Substitutions in a nanobody designed against a DUF3806 domain-containing protein

The target was a DUF3806 domain-containing protein from Actinomycetes.

Target sequence: MDDPRARELREIERAVAPTLDRALDDWVPVDTLIWNAIQVVPEDSDRFAGFFAAVLGYLLREGLMIVGDIGDTGFEPWTSSIEDTVERVIRECQAVDWSPQGSLCWLSNTPKGDQRAQ

Starting nanobody, numbered sequentially: EVQLVESGGGLVQPGGSLRLSCAASGFTFSKYTMSWVRQAPGKGLEWIGTIFRFGDIAYNPSLKSLVTISRDNSKNTLYLQMNSLRAEDTATYYCAASKVVKDEDGHLNFDYWGQGTTVTVSS

Computed backbone of the complex, before any changes:
């Protein structure tokens, strides 16, 4: 029987890898992470919000990506804690039924995230 | 040789609409991120928005309700639709292309620029 923690990490990594790859040259809207997470755990699963929070939390805690807005001069990182950031993103995505269509936050790779993707 | 040629500018009345085009050549259009930037007389450059190579779009929040950016990779053309135009939208409108839009400081990077097309909003 697979260790549940090892299985969860493999699932997280399946969503993480394509997200980091797509963000090598561009900033990406949170929609990209949602779409990659759906490929692992269906959106209509009762597990999905928890899984997405685990994926986003992993990206932030491992220092692979940051969350922010795109403003007049470029990427403007949010300054909230990781925990508050994850909670806010989940709440906002749930409010639009996981279909933000570019209306919510954006993600950017850190240098560590770029190295991981290459 | 890379070329970006804007067209569709002209005189328009307040409240009117205008669609600008940017014809691109000399590079693989689908692999570039494309942007619109404008400059009103006597003012600095103002970023309008960017359409990334995978189709995601970021807009200047102050202009988001007034503009729509699109691209047609089969025609190597970038578009800007502007609605409800006001006198303060009078400017020269430029398209720009970037292979890598992020610079080291997280700022927008523009590698190639067009010559611009002038839009005048006047009664």
């Amino acid at each position: 029987m697979d260790d549940p923690r090892a299985r969860e990490l493999r699932e997280i990594e399946r969503a993480v890898a394509p997200t980091l790859d797509r963000a090598l040259d561009d900033w990406v809207p949170v929609d990209t992470l949602i779409w990659n997470a759906i490929q692992v755990v269906p959106e209509d699963s009762d597990r999905f919000a928890g899984f997405f929070a685990a994926v986003l939390g992993y990206l932030l805690r491992e220092g692979l990506m940051i969350v922010g807005d795109i403003g007049d001069t470029g990427f403007e990182p949010w300054t909230s804690s990781i925990e508050d950031t994850v909670e806010r993103v989940i709440r906002e995505c749930q409010a639009v039924d996981w279909s933000p269509q570019g209306s919510l936050c954006w993600l950017s790779n850190t240098p560590k995230g770029d190295q991981r993707a290459q | 040789e890379v070329q970006l040629v804007e067209s569709g500018g002209g005189l328009v009345q307040p409240g009117g609409s205008l669609r600008l085009s940017c014809a691109a050549s000399g590079f693989t259009f689908s692999k570039y991120t494309m942007s619109w930037v404008r400059q009103a007389p006597g003012k600095g450059l103002e970023w309008i928005g960017t359409i990334f190579r995978f189709g995601d779009i970021a807009y200047n929040p102050s202009l988001k309700s007034l503009v729509t950016i699109s691209r047609d990779n089969s025609k190597n053309t970038l578009y800007l639709q502007m609605n409800s135009l006001r006198a303060e939208d009078t400017a020269t409108y430029y398209c720009a292309a970037s292979k890598v839009v992020k610079d080291e400081d997280g700022h927008l990077n523009f590698d190639y620029w067009g010559q611009g097309t002038t839009v005048t909003v006047s009664s």

All structures and binding effects described here were computed rather than measured and, however plausible, remain predictions.

The first variant carried Lys102Gly in the binder's CDR3. The lysine had hydrogen-bonded to the backbone of target Ala23 and Leu24 and rested against Asp25, Asp26 and Trp27. This variant ranked higher than the start and became the baseline, the design to which later substitutions were applied. The backbones of binder Gly102 and Val101 now hydrogen-bonded to target Asp26, while binder Thr33 lost its bond to that residue. Removing the long side chain may have let the loop settle more comfortably.

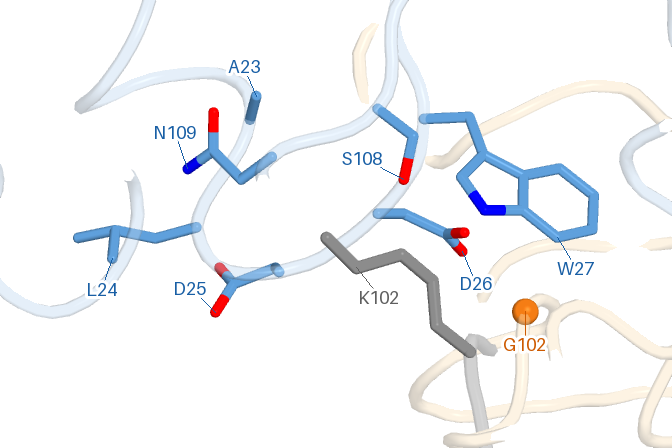
Lys102Gly beside target Ala23 to Trp27, with the old side chain in gray, the new residue in orange and target residues in blue. Each close-up shows one of several predicted models, with close polar atoms joined by dashes; the text goes by what most predictions agree on, which may be fewer bonds.

Val100Tyr replaced a CDR3 valine that lay against target Asp25. The variant was far inferior by the score and was not kept. It could not be placed on the target with confidence, so its contacts were unknown, but the aromatic ring may have been too large for the space.

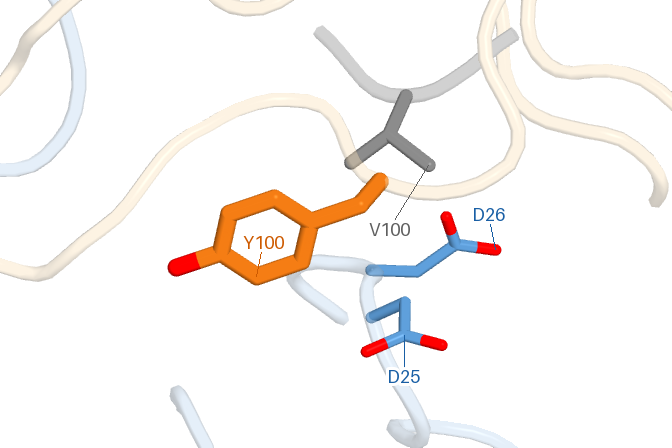
Val100Tyr near target Asp25 and Asp26.

Thr33Ala in CDR1 was combined with Gly102Arg. The threonine had only grazed target Asp26, to which the glycine backbone was hydrogen-bonded. The pair ranked higher, and both substitutions entered the baseline. Ala33 remained at the fringe of the interface, whereas Arg102 bonded to the backbone of target Ala23, Leu24 and Asp26 and formed a salt bridge with Asp114. Binder Trp47 also shifted from target Gly71 to Asp72, Thr73 and Gly74. This comparison alone could not assign the gain to either substitution.

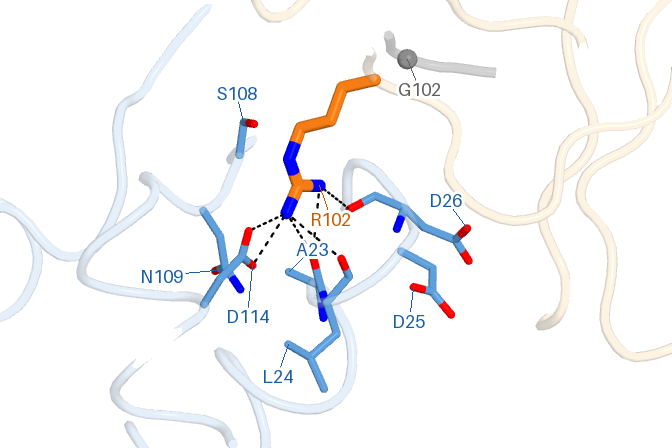
Gly102Arg with target Ala23, Leu24, Asp26 and Asp114.

Arg53Glu in CDR2 and Lys99His in CDR3 changed two basic residues. Arg53 had formed salt bridges with target Asp25 and Asp26, and Lys99 with Asp25. The variant ranked about level with the baseline, which was retained. The nanobody took a different pose, in which target Arg14 made a salt bridge with binder Glu53 and a backbone hydrogen bond with binder His99. The tie therefore said little about whether the original pose could spare its positive charges.

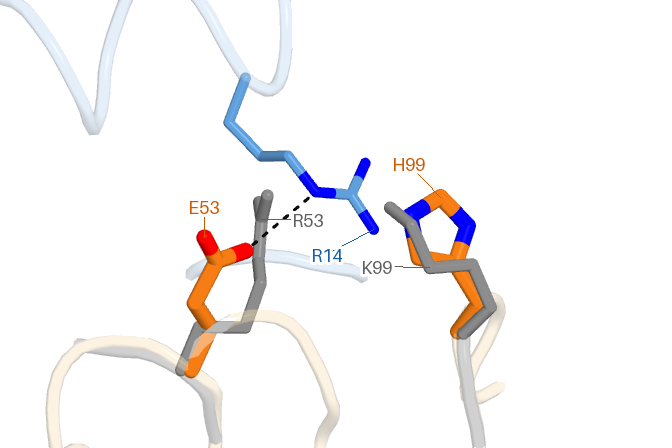
Arg53Glu and Lys99His near target Arg14, with the old binder laid onto the new pose.

The next variant paired Arg102Tyr with Gly106Glu, both in CDR3. The arginine had engaged target Asp114 and the backbone around Leu24, and the glycine had lightly brushed target Trp27. It ranked far lower and was set aside. Tyr102 lay against target Trp27, Ile66 and Phe75, Glu106 met target Pro77, and binder Val101 lost its backbone bond to target Asp25. The loop appeared to have been reseated, though either substitution could have been responsible.

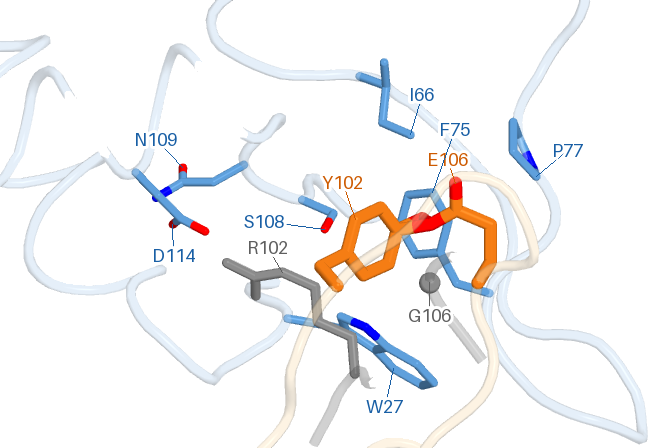
Arg102Tyr and Gly106Glu among target Trp27, Ile66, Phe75 and Pro77.

Tyr59Arg altered a CDR2 residue in marginal contact with target Ile70. By the score, the result was far inferior to the baseline. Arg59 found no stable partner, binder Trp47 lost target Thr73 and Gly74, and binder Asn60 lost its bond to the backbone of target Asp72. The tyrosine may have been supporting neighboring binder residues despite touching little of the target itself.

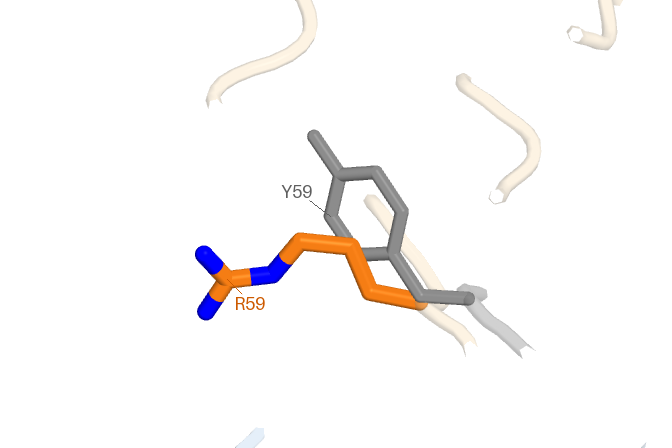
Tyr59Arg, with no target residue close enough to be drawn.

Val101Glu was made where the CDR3 valine shared a backbone hydrogen bond with target Asp25 and nestled against Asp26 and Trp27. This variant ranked lower and was dropped. Glu101 instead sat against target Asp114, bringing like charges together. A carboxylate was probably a poor replacement for a small nonpolar group on so acidic a surface.

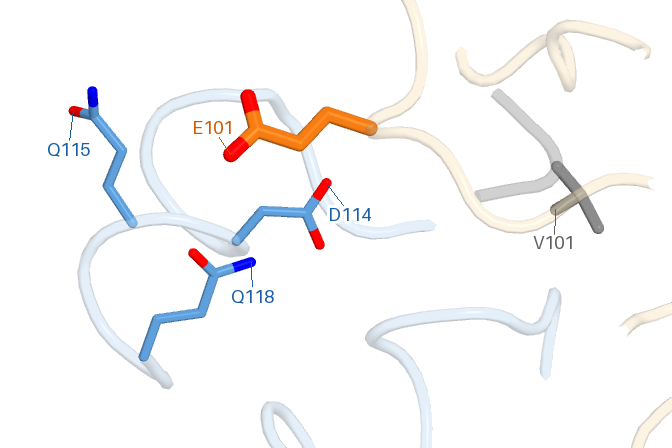
Val101Glu near target Asp114, Gln115 and Gln118, with the old binder laid onto the new pose.

Ile57Asn in CDR2 came together with Val100Thr. The isoleucine had scarcely reached target Trp106, and the valine had leaned on target Asp25. Together they ranked far lower than the baseline. Thr100 kept the contact with Asp25 and added a hydrogen bond, but binder Trp47 and Ser62 lost their contacts with target Asp72. The added bond evidently did not offset the cost of making two nonpolar positions polar, and their separate effects were unresolved.

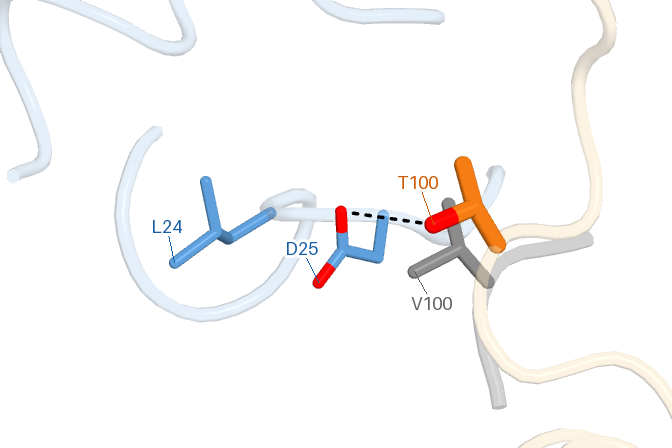
Val100Thr beside target Leu24 and Asp25.

Lys99Asn exchanged the binder lysine that formed a salt bridge with target Asp25. The variant was inferior by the score, leaving the baseline unchanged. Asn99 hardly reached the aspartate, and binder Arg53 no longer lay against it, although binder Gly106 gained a backbone bond with target Phe75. In this pose, the length and charge of lysine seemed to suit Asp25 better than a short, neutral amide.

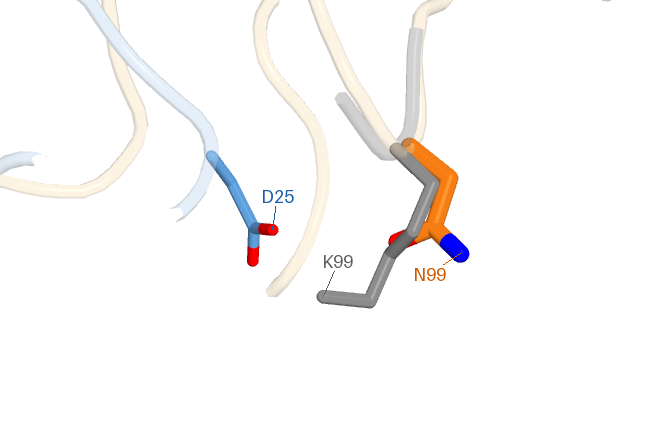
Lys99Asn beside target Asp25.

Phe52Tyr added a hydroxyl to the CDR2 ring that sat among target Asp26, Trp27 and Trp106. It ranked far lower and was not carried forward. No reliable pose emerged. One possible reason is that the site offered the hydroxyl neither room nor a hydrogen-bonding partner.

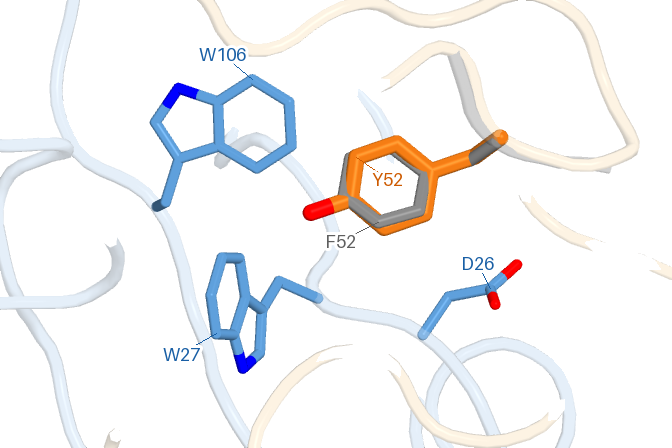
Phe52Tyr laid onto the earlier design's pose, with target Asp26, Trp27 and Trp106.

Also in CDR2, Ala58Tyr replaced a methyl group in contact with target Ile70 and Trp106. This variant was far inferior to the baseline by the score. Its placement on the target was uncertain, and a plausible explanation is that a close fit around alanine left no space for a ring.

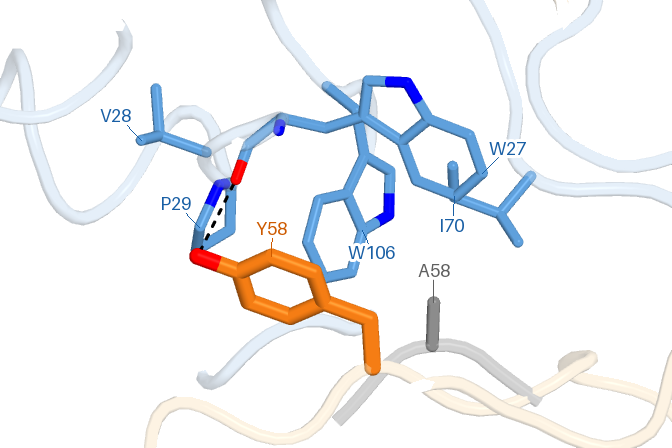
Ala58Tyr with target Trp27, Pro29, Ile70 and Trp106.

Arg102Gly removed the binder side chain that bonded to the backbone of target Ala23, Leu24 and Asp26 and paired with Asp114. The variant was superior by the score and became the baseline. Gly102 only skimmed target Trp27, but binder Arg53 gained close contact and a backbone hydrogen bond with target Asp26. Glycine may have helped the surrounding residues fit, outweighing the arginine's own contacts. This design differed from the earlier Gly102 baseline only by Thr33Ala, which pointed to the alanine as the useful half of that earlier pair, though its contacts did not explain why.

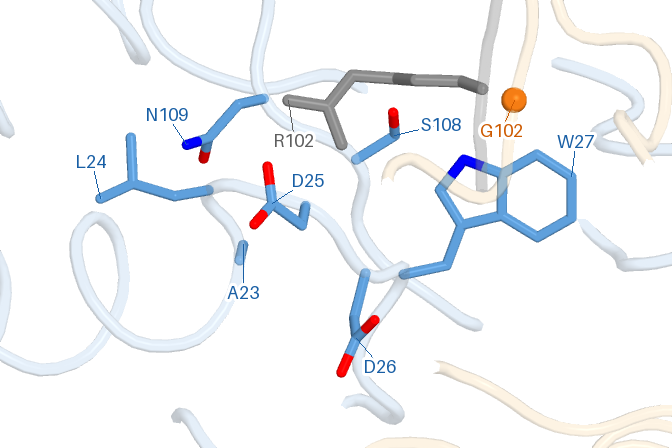
Arg102Gly beside target Ala23 to Trp27.

Phe52Tyr was then applied to the new baseline, where the phenylalanine still contacted target Asp26, Trp27 and Trp106. Once more it ranked far lower and was discarded. The pose was again unreliable, suggesting that the hydroxyl was poorly tolerated whether binder position 102 held arginine or glycine.

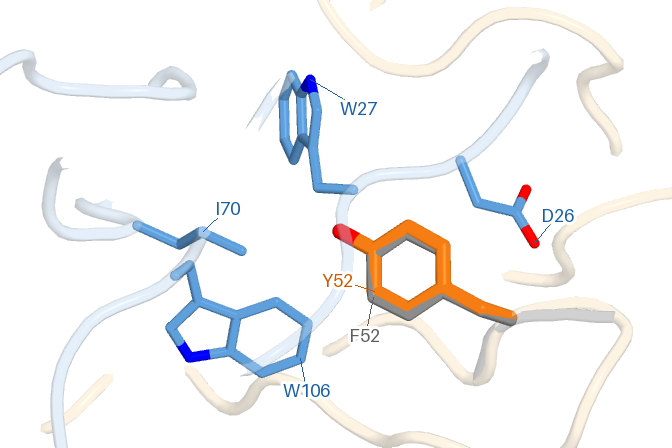
Phe52Tyr laid onto the earlier design's pose, with target Asp26, Trp27, Ile70 and Trp106.

Gly102Val and Leu108Thr were introduced together in CDR3. The glycine had just reached target Trp27, while the leucine had covered target Trp27, Thr73 and Gly74 and shared a backbone bond with Thr73. The combination proved far inferior by the score and was not kept. In a shifted pose, Val102 met target Trp27, Phe75 and Ser108, and Thr108 touched Trp27 and bonded to the backbone of target Thr73 and Phe75. Binder Phe52 lost target Trp106, and binder Arg53 lost contacts with target Asp26. The new CDR3 contacts may have come at the expense of CDR2, through either substitution or both.

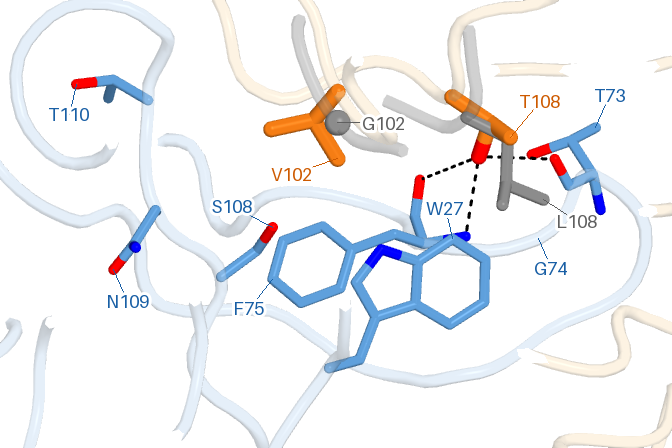
Gly102Val and Leu108Thr near target Trp27, Thr73, Phe75 and Ser108, with the old binder laid onto the new pose.

Gly102Lys put the starting residue back in place of the glycine at the edge of target Trp27. It ranked lower, so glycine stayed. The lysine lay along Trp27 and hydrogen-bonded to target Ser108 and the backbone of Asn109. As with arginine, extra contacts brought no advantage, perhaps because holding a long, flexible side chain in place carried a cost.

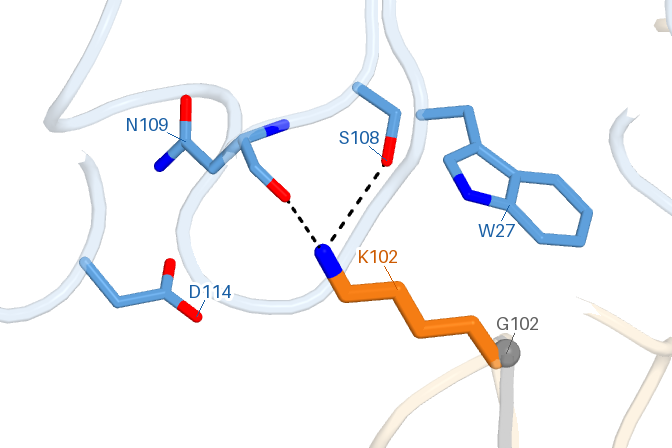
Gly102Lys with target Trp27, Ser108, Asn109 and Asp114.

Phe54Arg changed a CDR2 residue that rested on target Arg22 and made a backbone hydrogen bond to it. The score placed this variant far lower than the baseline. Arg54 still touched Arg22 and formed a salt bridge with target Asp21, but binder Arg53 lost its close contact and backbone bond with target Asp26. An aromatic face probably suited the target arginine better than another positive charge did.

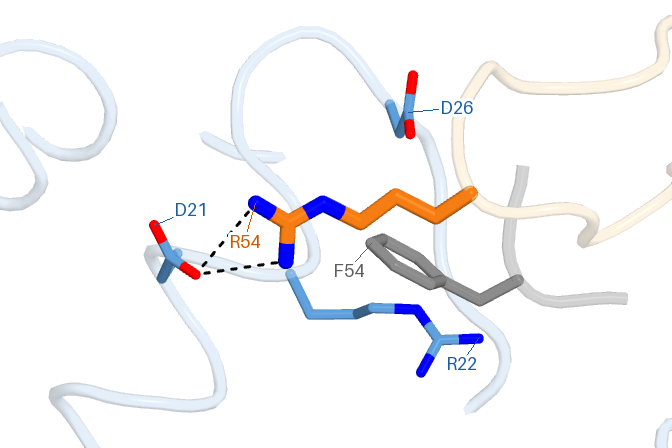
Phe54Arg near target Asp21, Arg22 and Asp26.

Val101Glu was revisited with glycine at binder position 102. The valine still had its backbone bond to target Asp25 and its contacts with Asp26 and Trp27. This time the variant ranked far lower, and the baseline stood. No dependable pose was found, consistent with repulsion between glutamate and the target's aspartates.

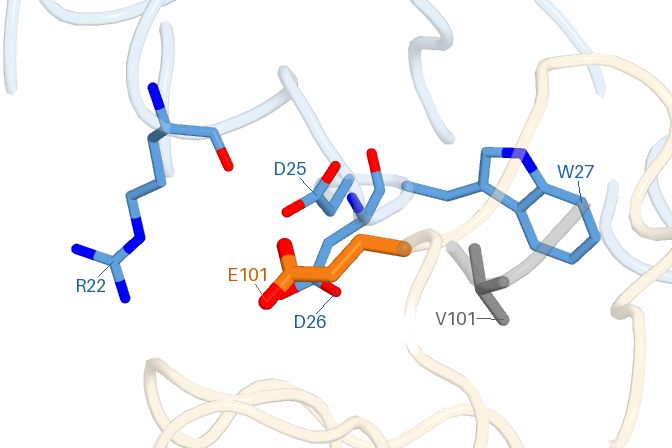
Val101Glu laid onto the earlier design's pose, with target Arg22, Asp25, Asp26 and Trp27.

Phe52His was paired with Gly106Ile. The phenylalanine had sat against target Asp26, Trp27 and Trp106, and the glycine had shared a backbone hydrogen bond with target Phe75. The variant was far inferior by the score and was not adopted. Its position on the target was unresolved. A more polar ring in CDR2, a branched side chain in CDR3, or both could have accounted for the result.

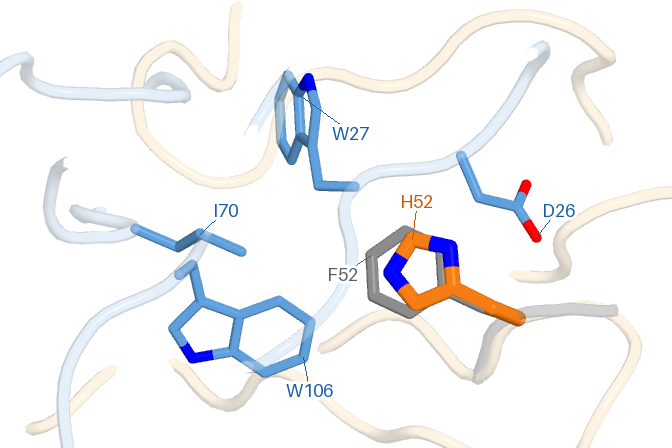
Phe52His laid onto the earlier design's pose, with target Asp26, Trp27, Ile70 and Trp106.

The best design overall was the starting nanobody with Thr33Ala and Lys102Gly. It ranked far higher than the start, and its interface was predicted with confidence.

Final sequence: EVQLVESGGGLVQPGGSLRLSCAASGFTFSKYAMSWVRQAPGKGLEWIGTIFRFGDIAYNPSLKSLVTISRDNSKNTLYLQMNSLRAEDTATYYCAASKVVGDEDGHLNFDYWGQGTTVTVSS

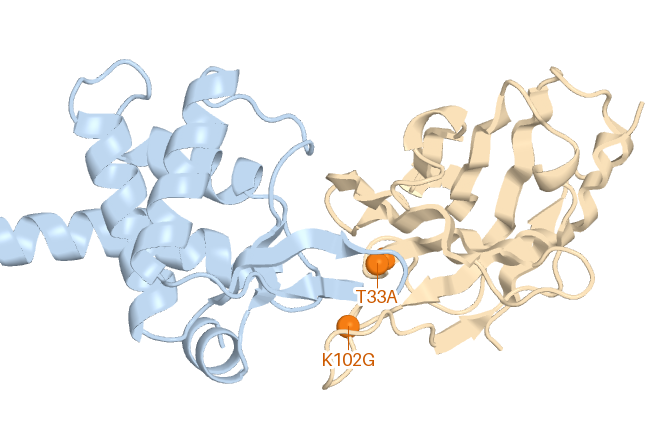
The final complex, with the target in pale blue, the binder in pale orange and the side chains that differ from the start as orange spheres.

The predictions favored a binder that met the target's Asp25 to Trp27 loop with both positive charge and compact nonpolar groups. Binder Lys99 and Arg53 paired with target Asp25 and Asp26, respectively, while binder Val100 and Val101 lay against the same loop. Glycine was preferred to lysine or arginine at binder position 102, and alanine to threonine at position 33.

Around target Trp106, the favored binder residues were phenylalanine at 52 and the small alanine at 58. Target Arg22 was met by the ring of binder Phe54 and a salt bridge from binder Asp56. Along target Ile70 to Phe75, binder Trp47 and Leu108 supplied nonpolar contact, and binder Gly106 and Leu108 made backbone hydrogen bonds. Support for some of these roles was thinner, since Trp47 and Asp56 were never varied, and Gly106 and Leu108 changed only alongside other substitutions.

The predictions disfavored tyrosine at binder positions 52, 58 and 100, a negative charge at 101, asparagine at 99, and arginine in place of the aromatic residues at 54 and 59. They generally favored preserving the fit of CDR2 and CDR3 over adding a hydrogen bond or salt bridge that came with lost contacts elsewhere.